User: How can a nanobody grip a site made mostly of loops, where greasy leucines lie beside acidic side chains and backbone polar groups? The target is a carboxyltransferase domain-containing protein from Gammaproteobacteria.

Target sequence: MKPRIEVVAIDCLMLRLFDDIAESNMPWMLAASERLRASFAGQLIDLVPSYTTLMVHYDLLALSPAQARELINQALTGLQP

Starting nanobody: QVQLQESGGGLVQPGGSLRLSCAASGSTFSLHNYGWYRQAPGKQRELVAAIFNDGTIYYADSVKGRFTISRDNAKNTVYLQMNSLKPEDTAVYYCTARDRYTRTKYWGQGTQVTVSS

Folding the sequences together gives this model.
């Protein structure tokens, strides 16, 4: 897993966890989703998972883009499937 | 508690301009972050612009260069100047605020903007 963050909109970040689709990704995707929901809490507007990515739509009035990136990085720290 | 009241919406031709106002009452105006969202029929609400208490400003790509957000702390009012309006800008525009202490998010009632020839 080599996470990277791409800007999709001013209040939306794409978290790419994997380069290729594989069934082995799903436990990681689910674990990351749970961590992100806990980390963003009431500051999360929506979290949309895909096969290799998680789209994070957050409340820009509560979090700057820099703070949102930090919450993502913290959510992935020590992540286990 | 914060109450938000939008005004300035209406019908305008393409290429025209409107200025939306959001009057805030109740809590301390200068300590909150404010934003404008819009929602067209059948679409999800989208952020248009935000202005933080420290003066930092963000715009959606779709409105950059055409819309300007500002705040007047003396009048407890947030503005959205909308220039070069397009039919795609047609939506209900909502003022919103985020209270830094309670984390409560407040919404206005919305004001309709219609851009039509």
């Amino acid at each position: 897993m080599k996470p990277r963050i791409e800007v999709v909109a001013i209040d939306c970040l794409m978290l790419r966890l994997f380069d290729d689709i594989a069934e082995s990704n799903m436990p990681w995707m689910l674990a990351a989703s749970e961590r992100l929901r806990a980390s963003f809490a009431g500051q999360l507007i929506d979290l949309v998972p895909s096969y290799t990515t998680l789209m994070v739509h957050y409340d820009l009035l509560a979090l700057s883009p820099a703070q949102a990136r930090e919450l993502i990085n913290q959510a992935l720290t020590g992540l286990q499937p | 508690q914060v109450q938000l009241q939008e005004s300035g919406g209406g019908l305008v031709q393409p290429g025209g301009s409107l200025r939306l106002s959001c009057a805030a009452s109740g809590s301390t105006f200068s300590l909150h972050n404010y934003g404008w969202y819009r929602q067209a029929p059948g679409k999800q609400r989208e952020l248009v612009a935000a202005i933080f208490n420290d003066g930092t400003i963000y715009y959606a790509d779709s409105v950059k260069g055409r819309f300007t957000i500002s705040r007047d702390n003396a009048k407890n009012t947030v503005y959205l100047q909308m220039n070069s309006l397009k039919p795609e800008d047609t939506a209900v525009y909502y003022c919103t605020a985020r209270d830094r202490y309670t984390r409560t998010k407040y919404w206005g009632q919305g004001t309709q903007v219609t851009v039509s020839s």

Advisor: It has to cover nonpolar surface while offering partners to the polar groups it takes out of water. The structures and binding effects discussed here all come from computer models, with nothing measured. Numbering runs sequentially along each chain, without an antibody scheme. Mutations are always in the binder, and each variant is compared with the reference, the best design so far.

User: What does T96S do?

Advisor: T96, in CDR3, rests against target L61. Serine is predicted to improve binding, and this variant becomes the reference. S96 only grazes L61, so added contact does not explain the gain; losing a methyl group may give the leucine more room.

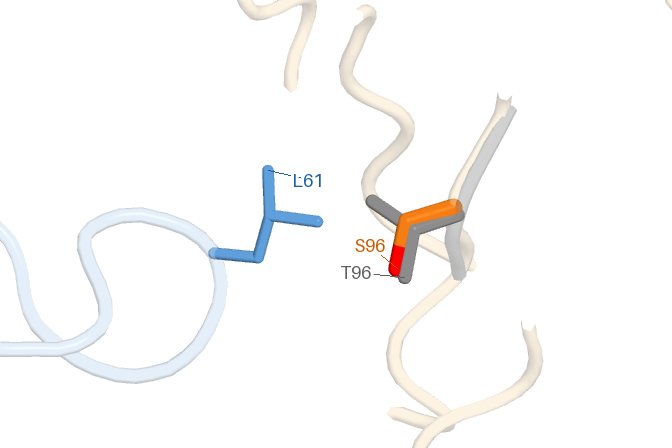
T96S beside target L61, with the old side chain gray, the new one orange and the target blue. Each close-up shows one of several predicted models, with close polar atoms joined by dashes; only those that persist from model to model count as bonds in the text.

User: What about G35R, F52L, Y58V and Y59L together?

Advisor: G35 in CDR1 brushes target L61. In CDR2, F52 lies against target L60, Y58 covers L60 and P65, and Y59 skims I10. Predicted affinity falls sharply, and the reference stays. The variant has no reliably modelled placement. Arginine may crowd L61 while the loss of aromatic rings uncovers L60, but these effects cannot be separated.

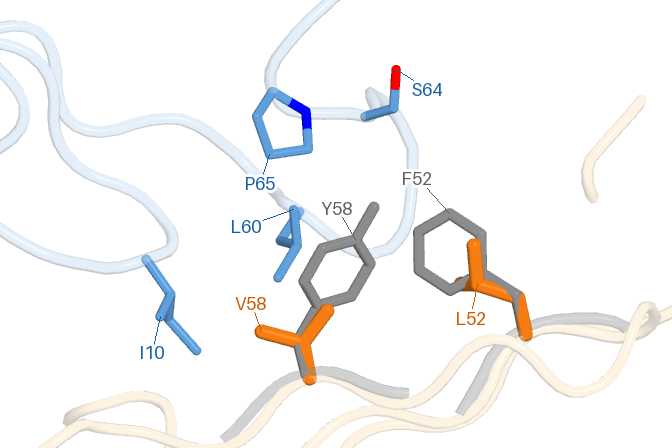
Y58V and F52L overlaid on the reference pose, with target I10, L60, S64 and P65.

User: And F52W, Y59L, S96A and K105T?

Advisor: F52 contacts target L60, Y59 and S96 lightly touch target I10 and L61 respectively, and K105 in CDR3 forms a salt bridge with target D59. This variant is expected to be a much weaker binder and is dropped. Its contacts are uncertain. Losing the charge pair is a plausible cause, as is the bulk of tryptophan.

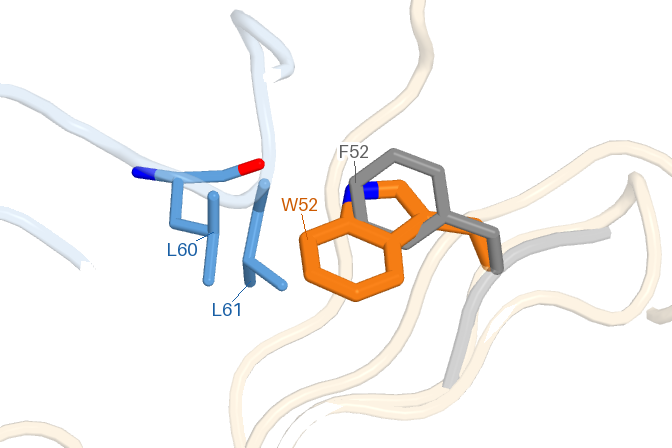
F52W superimposed on the reference pose, near target L60 and L61.

User: Does A50S matter?

Advisor: A50, in CDR2, has only glancing contact with target L60 and L61. Serine is predicted to be tolerated without benefit, so alanine stays. S50 touches the same leucines just as lightly, suggesting that a hydroxyl fits but has nothing useful to do.

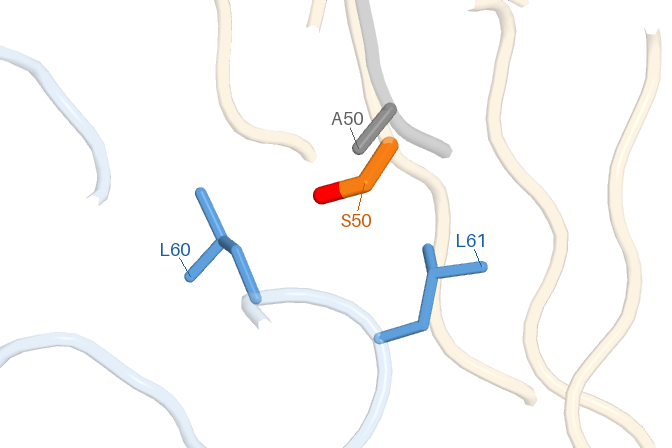
A50S next to target L60 and L61.

User: How do N33T, Y34R, F52L and R98N fare?

Advisor: In CDR1, N33 hydrogen-bonds to the backbone of target L61, and Y34 brushes that residue. F52 meets target L60, while R98 in CDR3 pairs with target D59 and lies along L61 and A62. The combination is predicted to impair binding severely and is not kept. No dependable binding geometry emerges. Polar and nonpolar contacts are both at risk, so no single mutation can be blamed.

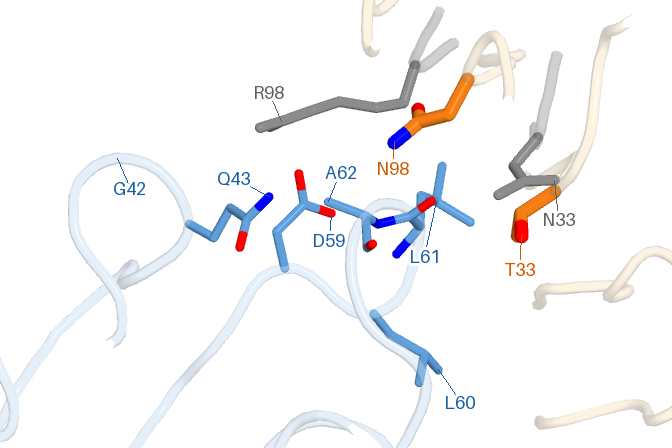
R98N and N33T with target Q43, D59, L60, L61 and A62.

User: What happens with N33I alone?

Advisor: This replaces the amide that bonds to the backbone of target L61. Predicted affinity falls steeply, so N33 remains. The models cannot place this variant with confidence. Isoleucine's side chain cannot hydrogen-bond and its branched shape may fit poorly, so being near a target leucine is apparently not enough reason to make a position hydrophobic.

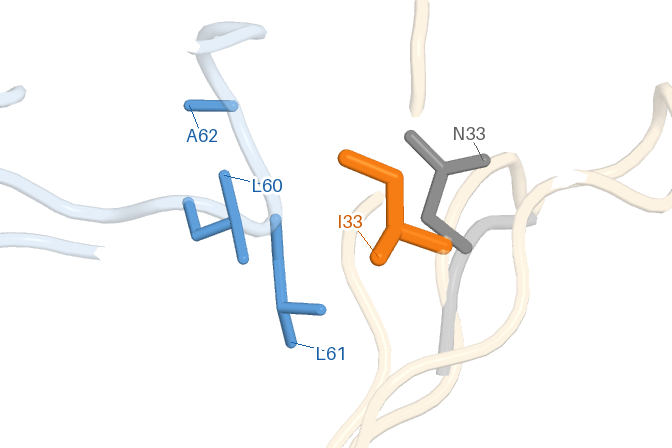
N33I laid over the reference pose, with target L60, L61 and A62.

User: And K105I by itself?

Advisor: K105 lies against target D59 and pairs with its charge. Isoleucine is predicted to be highly damaging, and lysine is retained. The new contacts cannot be read reliably, but a short nonpolar side chain offers nothing to a carboxylate. R98, which also pairs with D59 in the reference, seems unable to compensate.

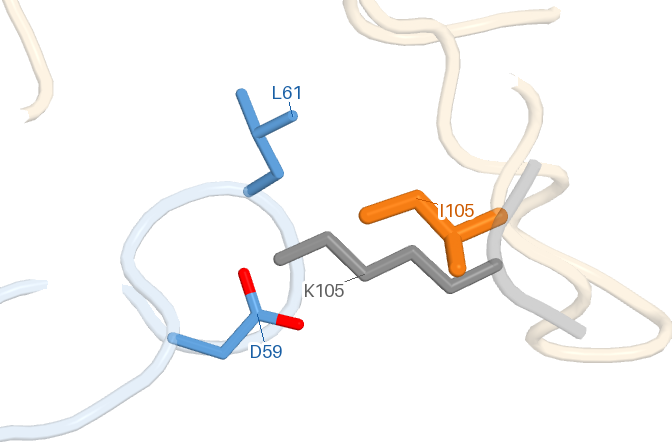
K105I near target D59 and L61.

User: What does Y58L change?

Advisor: Y58 spans target L60 and P65. The leucine variant is expected to be a far weaker binder and is set aside. Its position on the target is unresolved. Since leucine is also hydrophobic, the likely loss is the reach and flat face of the ring, a shape that suits stacking against proline.

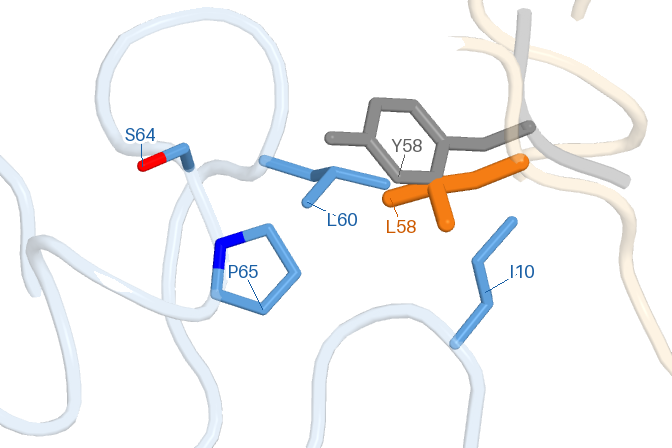
Y58L among target I10, L60, S64 and P65.

User: How about F52H?

Advisor: F52 makes nonpolar contact with target L60. With histidine, predicted affinity rises, and H52 joins S96 in the reference. H52 hydrogen-bonds to the backbone of L60. The imidazole keeps a flat ring while adding nitrogens, so the gain probably comes from satisfying a backbone group that phenylalanine can only cover. Loops often leave such groups available.

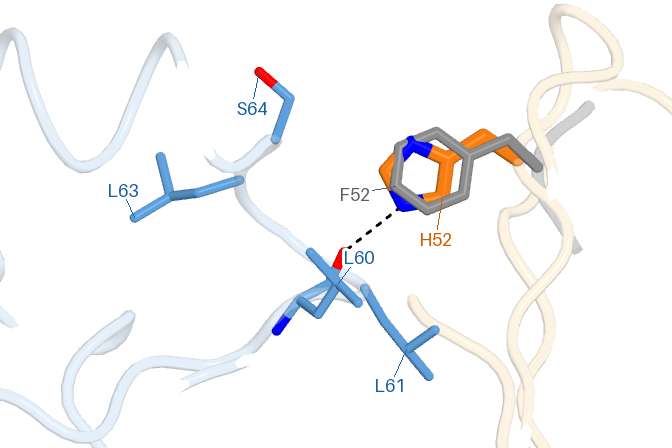
F52H with target L60, L61, L63 and S64.

User: What is the effect of R100L?

Advisor: R100, in CDR3, makes no persistent contact with the target. Predicted affinity is about the same, and arginine stays. L100 does not engage the target either, which probably explains why such a large chemical change matters so little.

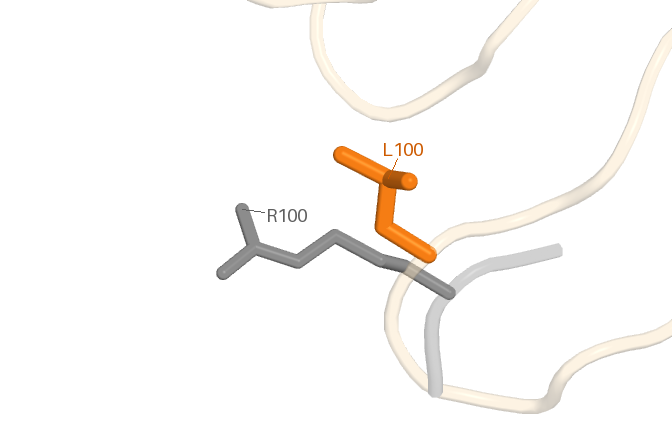
R100L, with no target residue near enough to be drawn.

User: And Y34F?

Advisor: Y34 just reaches target L61. Phenylalanine is predicted to be tolerated, leaving the reference unchanged. F34 keeps the same faint contact, so the hydroxyl appears to contribute little.

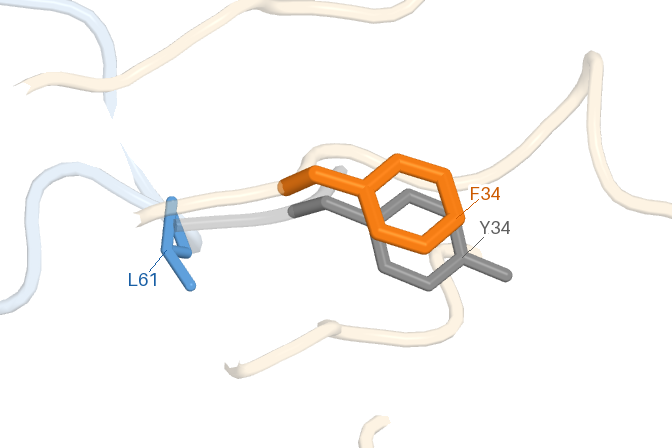
Y34F beside target L61.

User: What about Y59M?

Advisor: Y59 sits at the edge of the interface, skimming target I10. Predicted binding hardly moves, and the mutation is not carried forward. M59 skims I10 as well, suggesting that this position, unlike its neighbour 58, has no particular need for a ring.

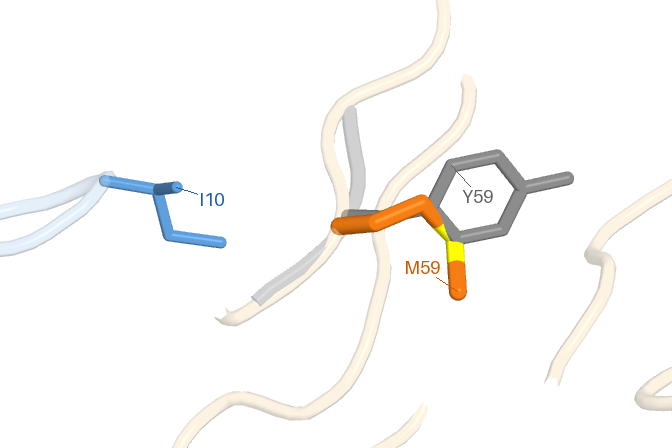
Y59M beside target I10.

User: What if I57T, Y58F, R98Y and K105R come together?

Advisor: I57 in CDR2 has no lasting target contact, and Y58 covers target I10, L60 and P65. R98 and K105 both form salt bridges with target D59, with R98 also lying against L61 and A62. The set is predicted to be advantageous, and all four mutations enter the reference.

T57 still makes no regular contact, and F58 keeps the partners that tyrosine had. Y98 gives up the salt bridge but still covers L61 and A62, while R105 pairs with D59 and also presses against L61. Binder H52 gains contact with target S64. One reading is a better division of labour, with a ring over the nonpolar patch and an arginine serving the acid, but no mutation can be credited alone.

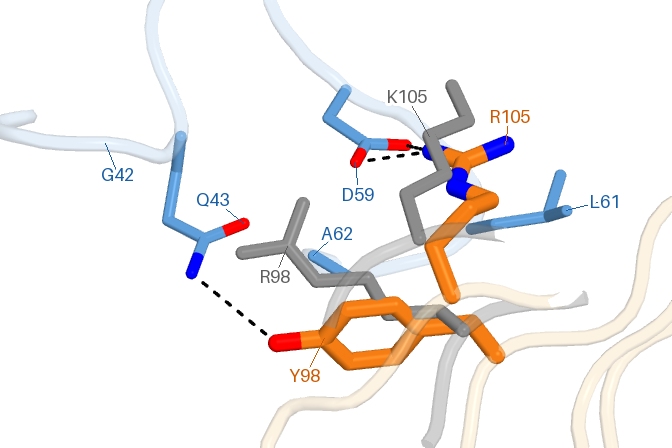
R98Y and K105R with target G42, Q43, D59, L61 and A62.

User: How does Y59F do on that background?

Advisor: Y59 still has only marginal contact with target I10. The variant is expected to bind about as well, so tyrosine stays. F59 is equally marginal, which fits the indifference to methionine here.

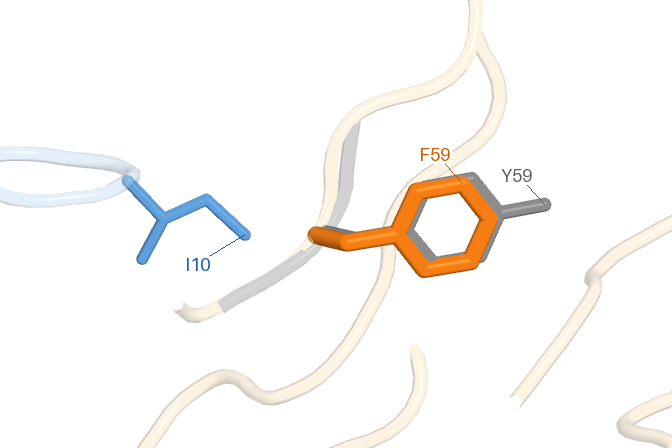
Y59F next to target I10.

User: And H32N?

Advisor: H32, in CDR1, has no consistent partner on the target. The mutation is predicted to be neutral and is not adopted. N32 finds no partner either, so this side chain seems to lie outside the interface despite adjoining N33.

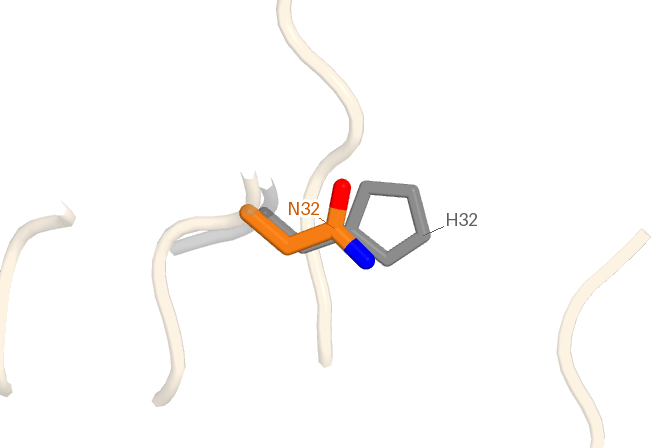
H32N, with no target residue within drawing range.

User: What comes of Y34F, A50L, F58H and Y98I?

Advisor: Y34 grazes target L61, and A50 grazes L60 and L61. F58 sits on target I10, L60 and P65, and Y98 on L61 and A62. Predicted affinity falls a long way, and the reference holds. There is no trustworthy model of the new contacts. Y34F was tolerated alone on an earlier reference, which points toward the others: leucine may overfill position 50, histidine may be too polar at 58, and isoleucine may cover less at 98.

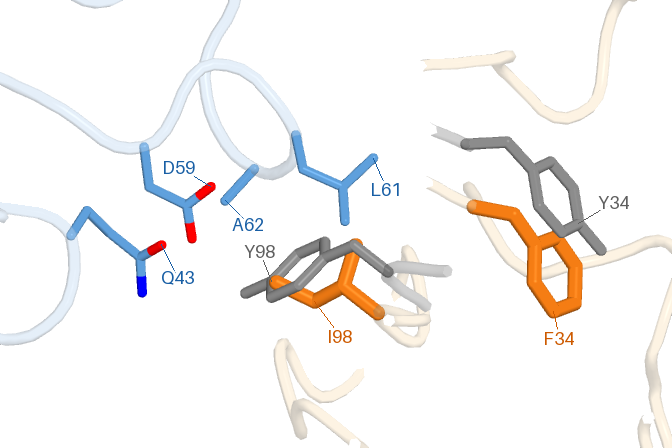
Y98I and Y34F with target Q43, D59, L61 and A62.

User: What about N33R, G35I, F58W and R100A?

Advisor: N33 both hydrogen-bonds to and rests against target L61, which G35 brushes. F58 covers target I10, L60 and P65, and R100 now lightly touches L61 and A62. These mutations are predicted to impair binding greatly and are discarded. The bound arrangement is uncertain. Losing N33 is a reasonable suspect given N33I, although extra bulk at 35 or 58 could also obstruct the fit.

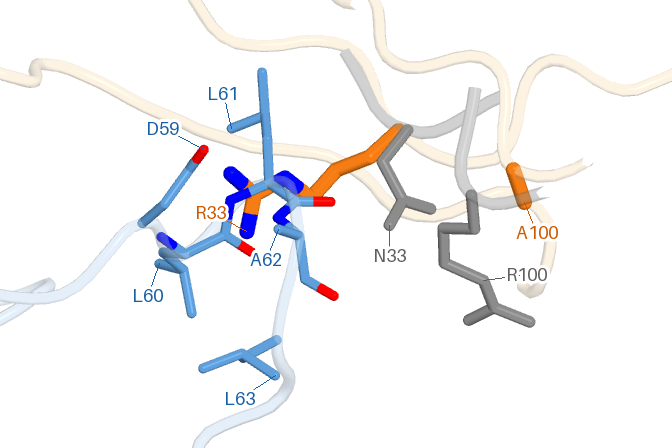
N33R and R100A placed on the reference pose, with target D59 through L63.

User: And H52D, Y98R, R100L and T104R?

Advisor: H52 bonds to the backbone of target L60 and contacts S64. Y98 covers target L61 and A62, R100 grazes them, and T104 in CDR3 has no stable contact. The variant is expected to be a much weaker binder, so the reference is kept. The models settle on no clear placement. Aspartate may be responsible, since it cannot donate a hydrogen bond as histidine can and brings negative charge toward an acidic site. R98 and L100 were compatible with earlier designs, but their effects here, and that of R104, are not isolated.

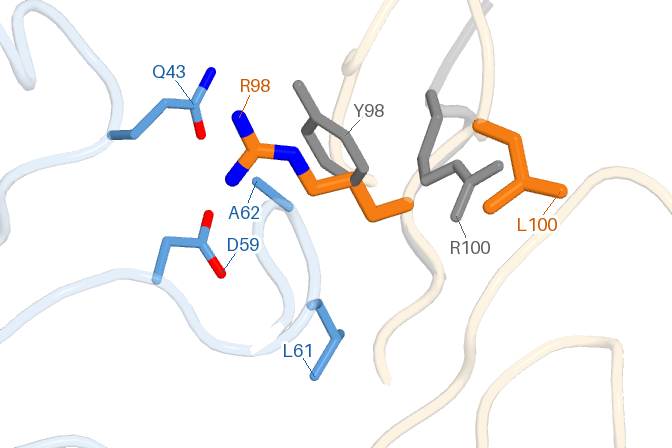
Y98R and R100L overlaid on the reference pose, with target Q43, D59, L61 and A62.

User: Which design comes out best overall?

Advisor: The one carrying F52H, I57T, Y58F, T96S, R98Y and K105R. It is predicted to bind far better than the starting nanobody, and its interface is modelled with confidence.

Final sequence: QVQLQESGGGLVQPGGSLRLSCAASGSTFSLHNYGWYRQAPGKQRELVAAIHNDGTTFYADSVKGRFTISRDNAKNTVYLQMNSLKPEDTAVYYCSAYDRYTRTRYWGQGTQVTVSS

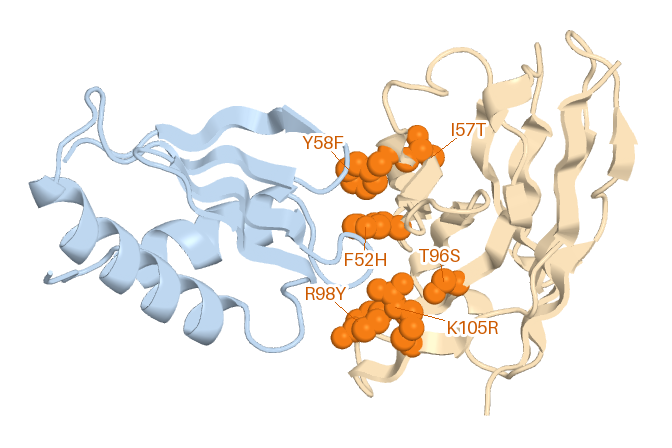
The whole final complex, with the target pale blue, the binder pale orange and side chains that differ from the start as orange spheres.

User: What does this target want from a binder?

Advisor: The predictions favor surrounding target L60 and L61 while hydrogen-bonding to their backbone, with asparagine at binder position 33 and histidine at 52. They favor phenylalanine or tyrosine at 58, over target I10, L60 and P65, and a long, positively charged side chain at 105 for target D59. In the best design, Y98 covers target L61 and A62, though its benefit is seen only as part of a group. Framework residues complete the surface, Y37 against target L61 and L47 against I10, D11 and L60, but neither is varied.

Small side chains appear to suit the space near the leucines, with serine preferred to threonine at 96 and alanine or serine accepted at 50. The single mutations at 32, 34, 59 and 100 offer no predicted gain. The clearest things to avoid are aliphatic replacements for the amide at 33, the ring at 58 or the charge at 105. Bulk at 35 or 50 and an acid at 52 also look risky, though that evidence comes only from combined mutations.